# Side-chain replacements in a minibinder for a Marivita PAS domain-containing protein

Target, a PAS domain-containing protein from Marivita: MQGDLPLWSDVDPGQFQDALDHAFLAKRFGRSHARIRVAGGAVEDLSGQRCNGLPLSLLIRNADRATFNDALTTCCDTRRAVEVALTSRTDAATKTVAARLMLYPLKDTGGRVTQFLGGLALTGEAIEQPGQFGVATITFRPAPTRRPHLRLVVDNQ

Starting binder: MNKRQKKKVMKYFKISFEKMSKRIDDKDEDTARALVELFLLVSGVEVPEEFFEEMLNYVREEFKKR

Structure prediction before any mutation:
Amino acid sequence: MQGDLPLWSDVDPGQFQDALDHAFLAKRFGRSHARIRVAGGAVEDLSGQRCNGLPLSLLIRNADRATFNDALTTCCDTRRAVEVALTSRTDAATKTVAARLMLYPLKDTGGRVTQFLGGLALTGEAIEQPGQFGVATITFRPAPTRRPHLRLVVDNQ
Amino acid sequence: MNKRQKKKVMKYFKISFEKMSKRIDDKDEDTARALVELFLLVSGVEVPEEFFEEMLNYVREEFKKR
């Protein structure tokens, strides 16, 4: 199951590099949209261009953007992590999952959700061409609890 | 965190920041915090508040140089 983002289990340079290549930071604009502030190289390769400043929905087919944008709104309103299962643009006959997108809402110093931390995990088959993904499923999950900010617990010290 | 873990985490954070810093438009406090949070989320490392502030101060100082 490819439901989880790469997680740190030990301090390993290769793991950090791979995880950062599939990570991004986005800034909310309006209720339902986000712009990419910085993206790892793997994310840029999938989009076919430098992502900085572009809508996060650029990765999503036009037909599915409303559904995706609604998920961004819900993520922020409920302060829950969201997992989006993505289908390949080239596989219209089947709903084969090609990637999973995780988004975690971040609060600013004023307590408002203004940014998203994200990760993109590719399922076992390589995506050779840049393209736009379809949305297969959207799942909301409890965000990790942090004081005073979100973080994940590392259990293998 | 023990001393060795702190040193290793900071080393990799600095490497990660260097790689990503060339793509950052805004150099404000919210951005600095978000970069530290991104690293911690991706790495899965839990750090005490004092070390988080140390990481954040590193970003703040780097933003001043740019």

Every structure and binding verdict here comes from prediction, and none has been measured.

## Helix 2 and its flanking loops

Problem: The starting binder is the first reference. What do R23K in the first loop and R33K and L40E in helix 2 do?

Solution: By the model, the variant is about as likely to bind. K23 keeps arginine's contact with target V38 and salt bridge to E44, but loses a backbone hydrogen bond to N52. Position 33 still grazes target T109, while E40 adds a salt bridge to target R147. Gain and loss may cancel, and the reference stands.

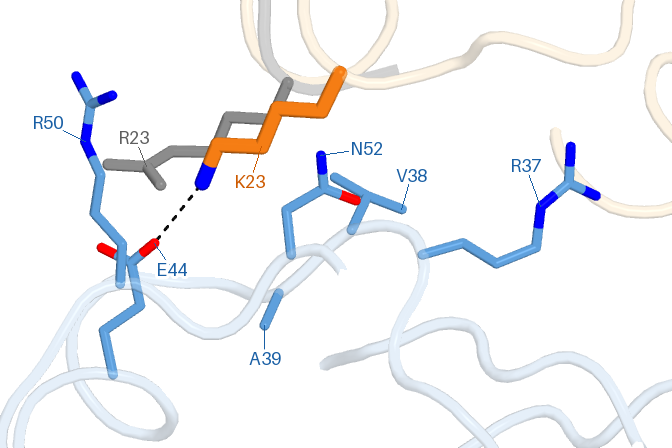
R23K near target V38, E44 and N52, with the old side chain gray, the new one orange and target residues blue. Dashes in these pictures mark polar contacts in a single prediction; some don't hold up in repeat predictions, and the text doesn't count them.

Problem: How does K19H in helix 1 fare with E37F and V42Y in helix 2?

Solution: Predicted binding becomes less likely, and the model cannot place the variant confidently. In the reference, K19 rests on target Q17 and V42 on target A19. Tyrosine may overfill valine's space, but no replacement can be singled out.

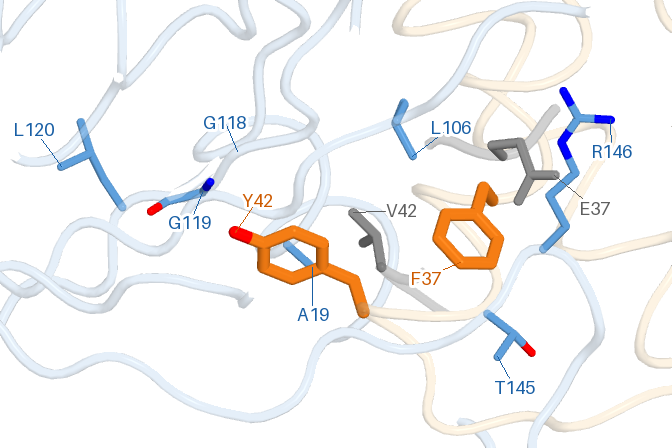
V42Y and E37F with target A19, L106 and L120.

Problem: What follows from G44K and E46V in the second loop?

Solution: The modelled chance of binding hardly moves. Neither position had a steady contact. In a shifted pose, K44 brushes target H149 and V46 lies against target F16, yet this added hydrophobic contact brings no net benefit.

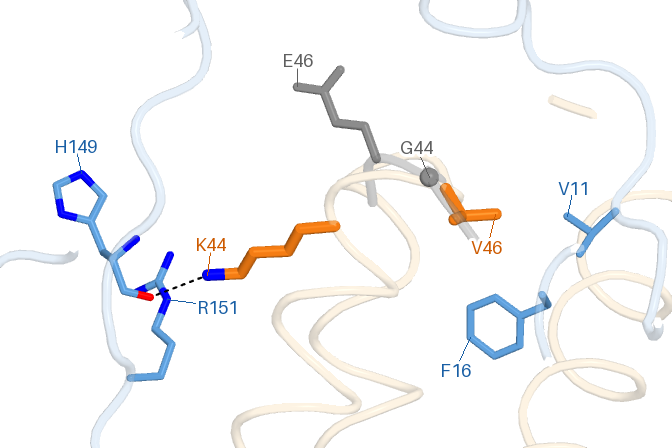
E46V and G44K near target F16 and H149, with the old binder laid onto the new pose.

## Helix 1 and nearby positions

Problem: What happens with Y12M in helix 1 and E46K in the second loop?

Solution: This variant is more likely to bind, by the model, and becomes the reference. Y12 lay on target P13, whereas M12 reaches V11 and F16. K46 gains target L7, and binder K19 leaves Q17 as the pose shifts. Flexible methionine may fit this hydrophobic patch better than a rigid ring, though either replacement could be responsible.

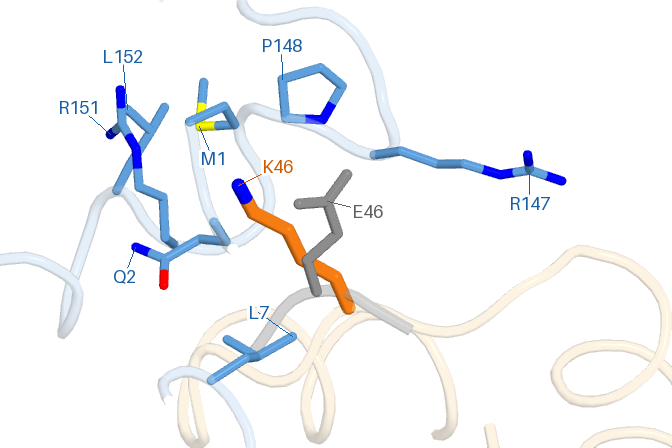
E46K with target M1, Q2 and L7.

Problem: How do S16W in helix 1 and A34I in helix 2 compare with the reference?

Solution: They leave the binder less likely to bind in the model. Position 16 moves from target F16 to L20, and I34 adds target R37 to alanine's contact with L25. Binder M20 loses target L20 and V38, and binder D26 loses its salt bridge to R37. The added bulk may displace these neighbors.

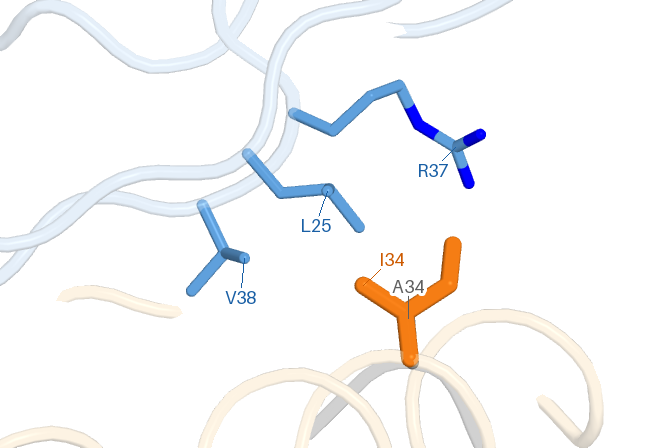
A34I against target L25, R37 and V38, with the old binder laid onto the new pose.

Problem: Does Q5G, early in helix 1, matter?

Solution: The predicted likelihood of binding is essentially unchanged. Glutamine leaned on target W8, which glycine scarcely reaches. Binder V9 and V45 now contact that ring, perhaps compensating.

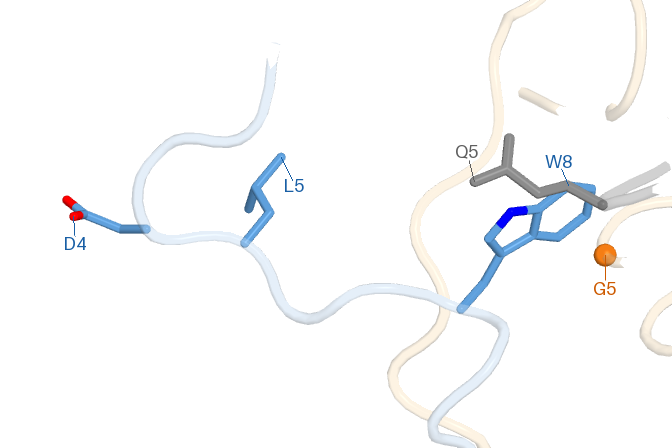
Q5G beside target D4, L5 and W8.

## The face of helix 2

Problem: What do the conservative replacements E37D, L38I and F39L achieve?

Solution: The model finds binding about equally likely. D37 trades target L106 for a salt bridge with target R37. I38 moves from target L117 to L20, A23, F24, L25 and V38, while L39 keeps target F16 and adds W8. The shifted pose costs other contacts, including binder D26's salt bridge, possibly offsetting these gains.

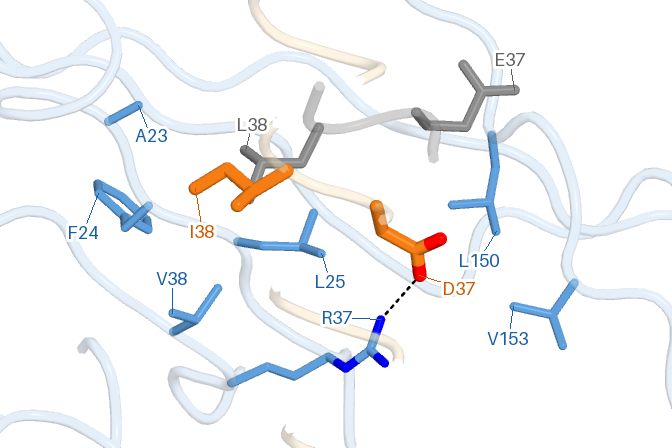
L38I and E37D with target F24, L25, R37 and V38.

Problem: What does reversing a charge with E37R do?

Solution: Binding is less likely, by the model. Glutamate lay against target L106, while arginine only skims Q115. Since aspartate here could pair with target R37, a positive charge may be repelled.

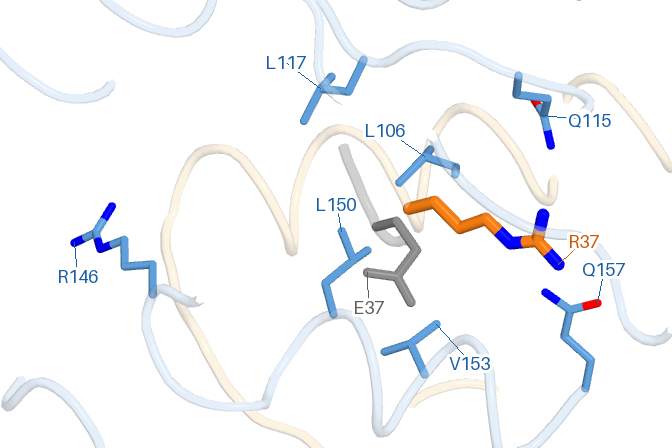
E37R with target L106, Q115 and L117.

Problem: How does the pair A34V and L41S fare?

Solution: The modelled chance of binding falls. V34 extends from target L25 to R37 and V38, while S41 keeps target L117 but loses Y104. Branched valine may crowd the target strands, or polar serine may suit hydrophobic L117 poorly.

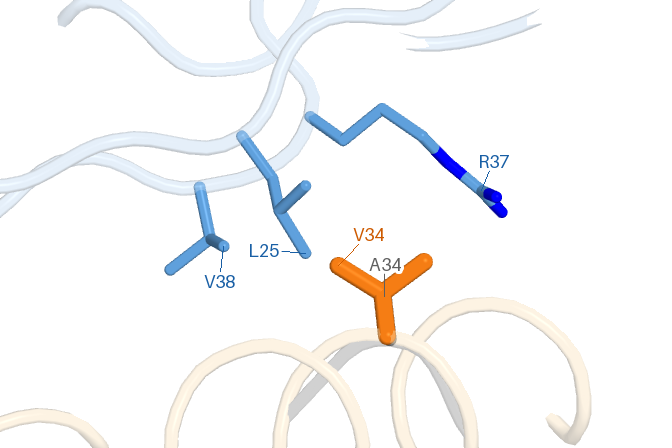
A34V against target L25, R37 and V38, with the old binder laid onto the new pose.

Problem: What about L40A, with V47A in the second loop and E49K in helix 3?

Solution: The model makes this variant less likely to bind. None of these positions had a steady target contact, and A40 merely grazes target H149. Binder E37 slides from target L106 to L150. The contacts offer no clear explanation.

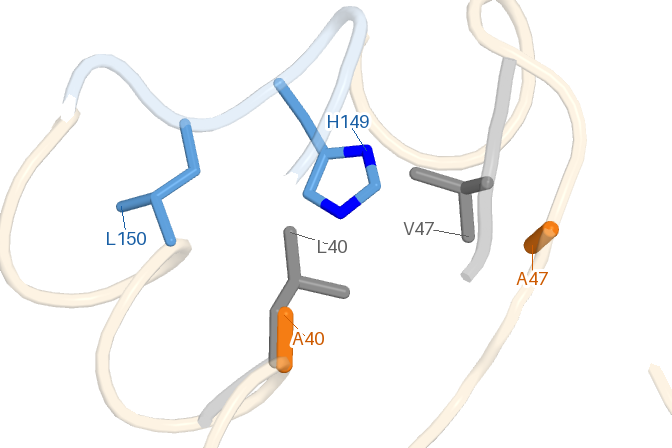
L40A and V47A with target H149 and L150.

Problem: What results from R33H and V42W, plus G44R in the second loop?

Solution: The variant is predicted to be less likely to bind, with no reliable pose. V42 nestled among target F16, A19 and L20, whereas R33 and G44 made little or no contact. Both variants with an aromatic residue at 42 lack a confident pose, suggesting limited room, though neither isolates that replacement.

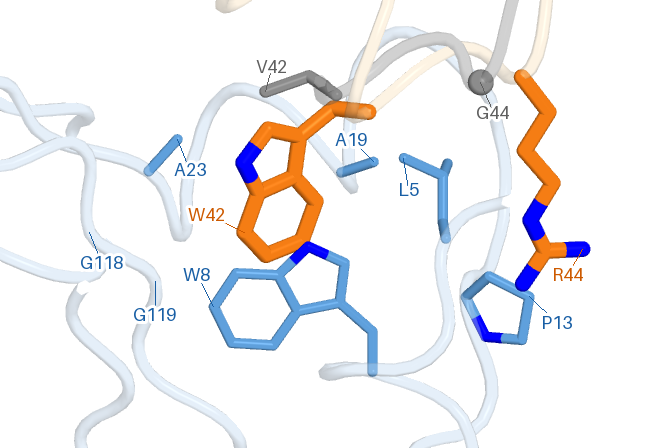
V42W and G44R with target W8, A19 and A23.

Problem: What happens when E37D and L38I accompany P48D in the second loop?

Solution: Binding becomes less likely in the model. D37 moves from target L106 to L150, and I38 adds target L20 to L117. Position 48 has no steady target contact either way. The same pair was tolerated alongside F39L, so losing proline's rigidity, or lacking F39L, may matter.

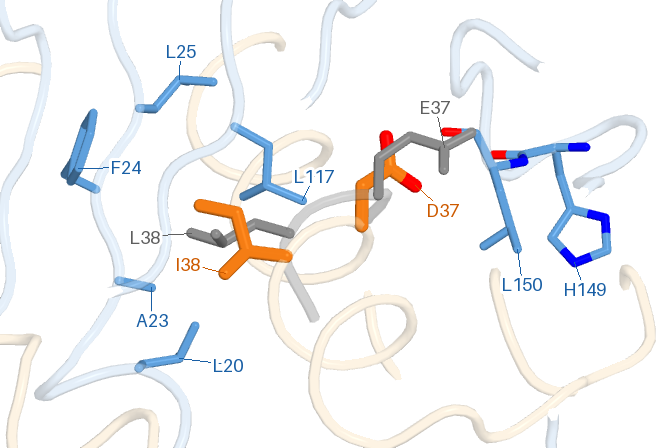
L38I and E37D with target L20, L117 and L150.

Problem: How does A34F fare with D25Q in the first loop?

Solution: By the model, the odds of binding stay about level. Position 25 remains without steady contact. Alanine touched target L25, while F34 spreads over L20, A23, F24, L25, V38 and L117 in a different pose. The ring appears to be accommodated by docking differently, without net gain.

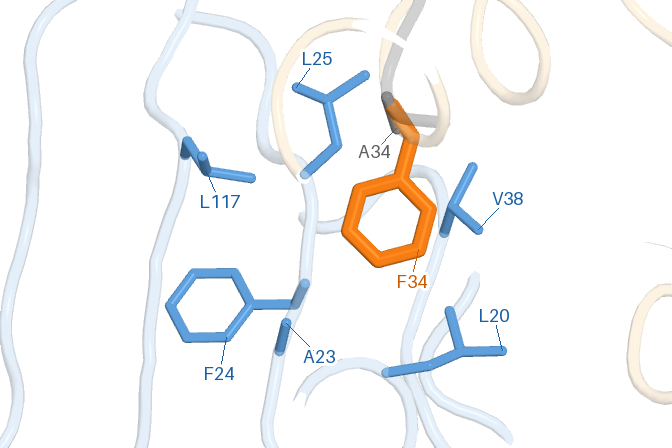
A34F among target F24, L25, V38 and L117, with the old binder laid onto the new pose.

Problem: What does L41A do alone?

Solution: It makes the binder far more likely to bind, by the model, and gives the new reference. Alanine keeps target L117 and gives up Y104. As the pose shifts, binder L38 gains target V38, and binder M12 and V45 gain W8. A small nonpolar side chain may let helix 2 settle better. The earlier serine was also small, but it was polar and came with A34V.

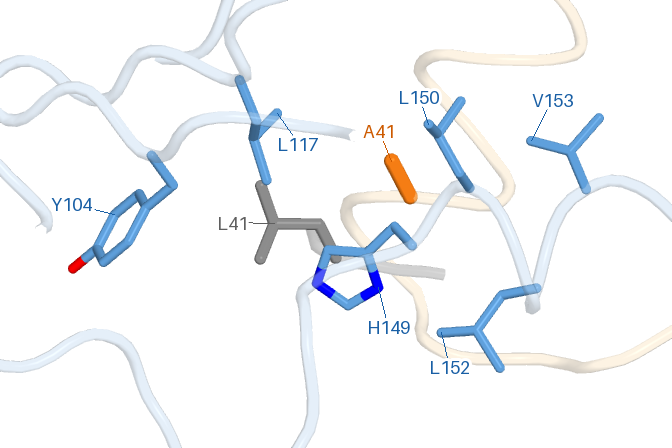
L41A with target Y104 and L117.

Problem: What do L35D and E37I do alongside I15L in helix 1?

Solution: Predicted binding is less likely. L35 packed against target V38, which aspartate hardly touches. I37 contacts target L25 but forfeits glutamate's salt bridge to target R37, and position 15 loses a faint touch on Q17. Putting charge beside a hydrophobic residue while removing a charge pair plausibly explains the decline.

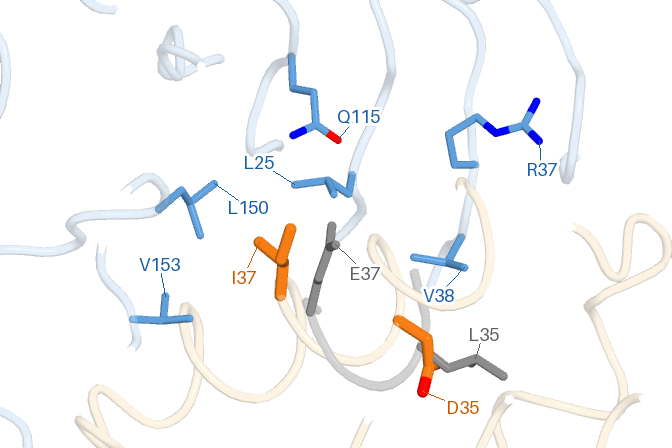
E37I and L35D with target L25, R37 and V38.

## The loops and their neighboring helices

Problem: What comes of I24V in the first loop, R33K in helix 2 and F63L in helix 3?

Solution: The model rates this variant more likely to bind, and it becomes the reference. V24 drops faint contacts with target V38 and N52, position 33 still grazes target R37, and 63 has no steady contact. Binder R23 gains a hydrogen bond to the backbone of target G41. The benefit may be indirect and cannot be assigned to one replacement.

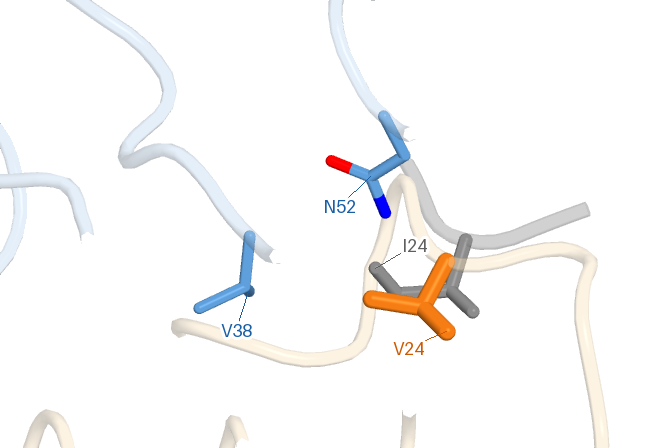
I24V near target V38 and N52.

Problem: How do K19M in helix 1 and G44N in the second loop fare?

Solution: Together they make binding less likely in the model. M19 largely loses lysine's contact with target Q17. N44 hydrogen-bonds to target H149, which glycine only brushed, but the shifted pose breaks binder S16's bond to Q17 and binder R23's to G41. Those losses may outweigh the gain.

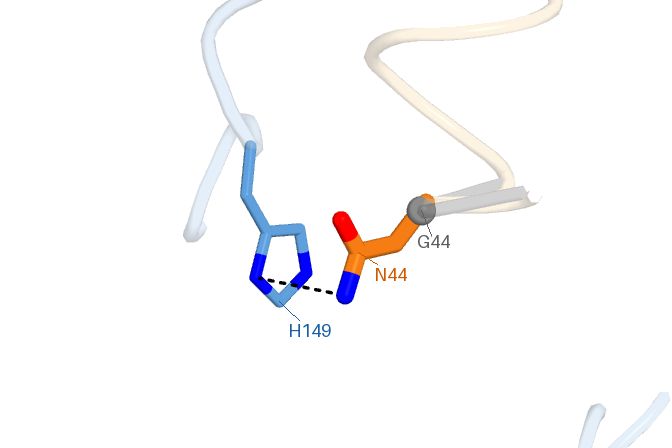
G44N beside target H149, with the old binder laid onto the new pose.

Problem: What is the effect of S16D in helix 1 with V24A and D25E in the first loop?

Solution: The variant is far less likely to bind, by the model. E25 preserves the salt bridge to target R50, and position 24 still has no steady contact. D16 abandons serine's hydrogen bond to target Q17 and sits against L20, while binder M12 loses target W8. Placing a charge against leucine is a plausible, though not isolated, cause.

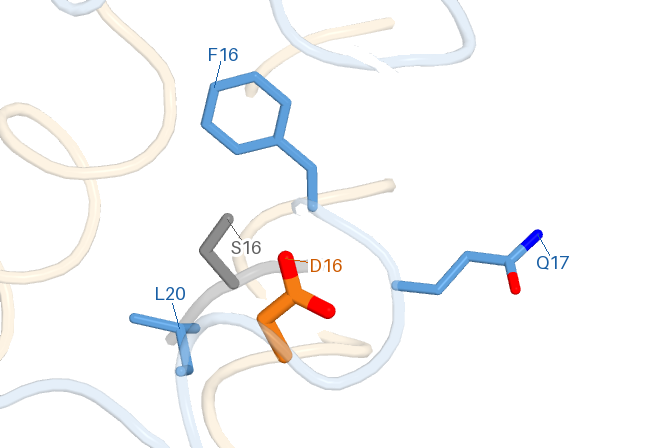
S16D with target F16, Q17 and L20.

Problem: What does S16W do alone?

Solution: The modelled likelihood of binding stays much the same. Tryptophan also exchanges the bond to target Q17 for contact with L20, and binder K19 switches from Q17 to a salt bridge with target D21. That hydrogen bond therefore seems dispensable, pointing to charge as aspartate's drawback. The result also casts suspicion on A34I in the earlier pairing, although the reference differed.

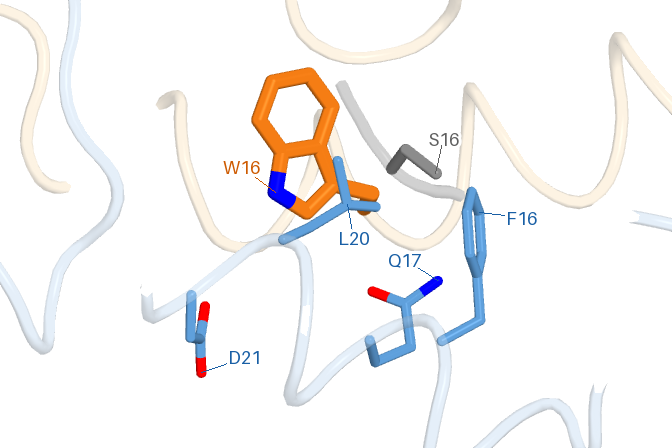
S16W with target Q17, L20 and D21.

## The whole interface

The best design carries Y12M, I24V, R33K, L41A, E46K and F63L. By the model, it is far more likely to bind than the starting binder, and its interface is confidently placed.

Final binder: MNKRQKKKVMKMFKISFEKMSKRVDDKDEDTAKALVELFLAVSGVKVPEEFFEEMLNYVREELKKR

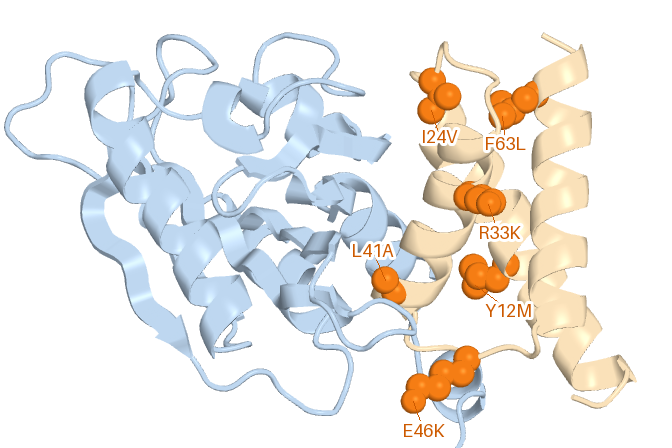
The final complex, with the target pale blue, the binder pale orange and side chains that differ from the start as orange spheres.

The predictions favor a hydrophobic center of moderately sized side chains. Binder M12, M20, F39 and V42 cover the target's helical patch of W8, P13, F16, A19 and L20. Binder A34, L35 and L38 meet the strands around target F24, L25 and V38. The clearest single gain comes from small, nonpolar alanine at binder position 41, against target L117.

Around this center, the predictions favor complementary charges: binder R23 with target E44 and D45, binder D25 with target R50, and binder D30 and E37 with target R37.

They disfavor arginine at binder position 37. On the weaker evidence of combined replacements, they also disfavor aspartate at 16 or 35, isoleucine or valine at 34, and large aromatic rings at 42. Extra contacts alone often bring no predicted benefit.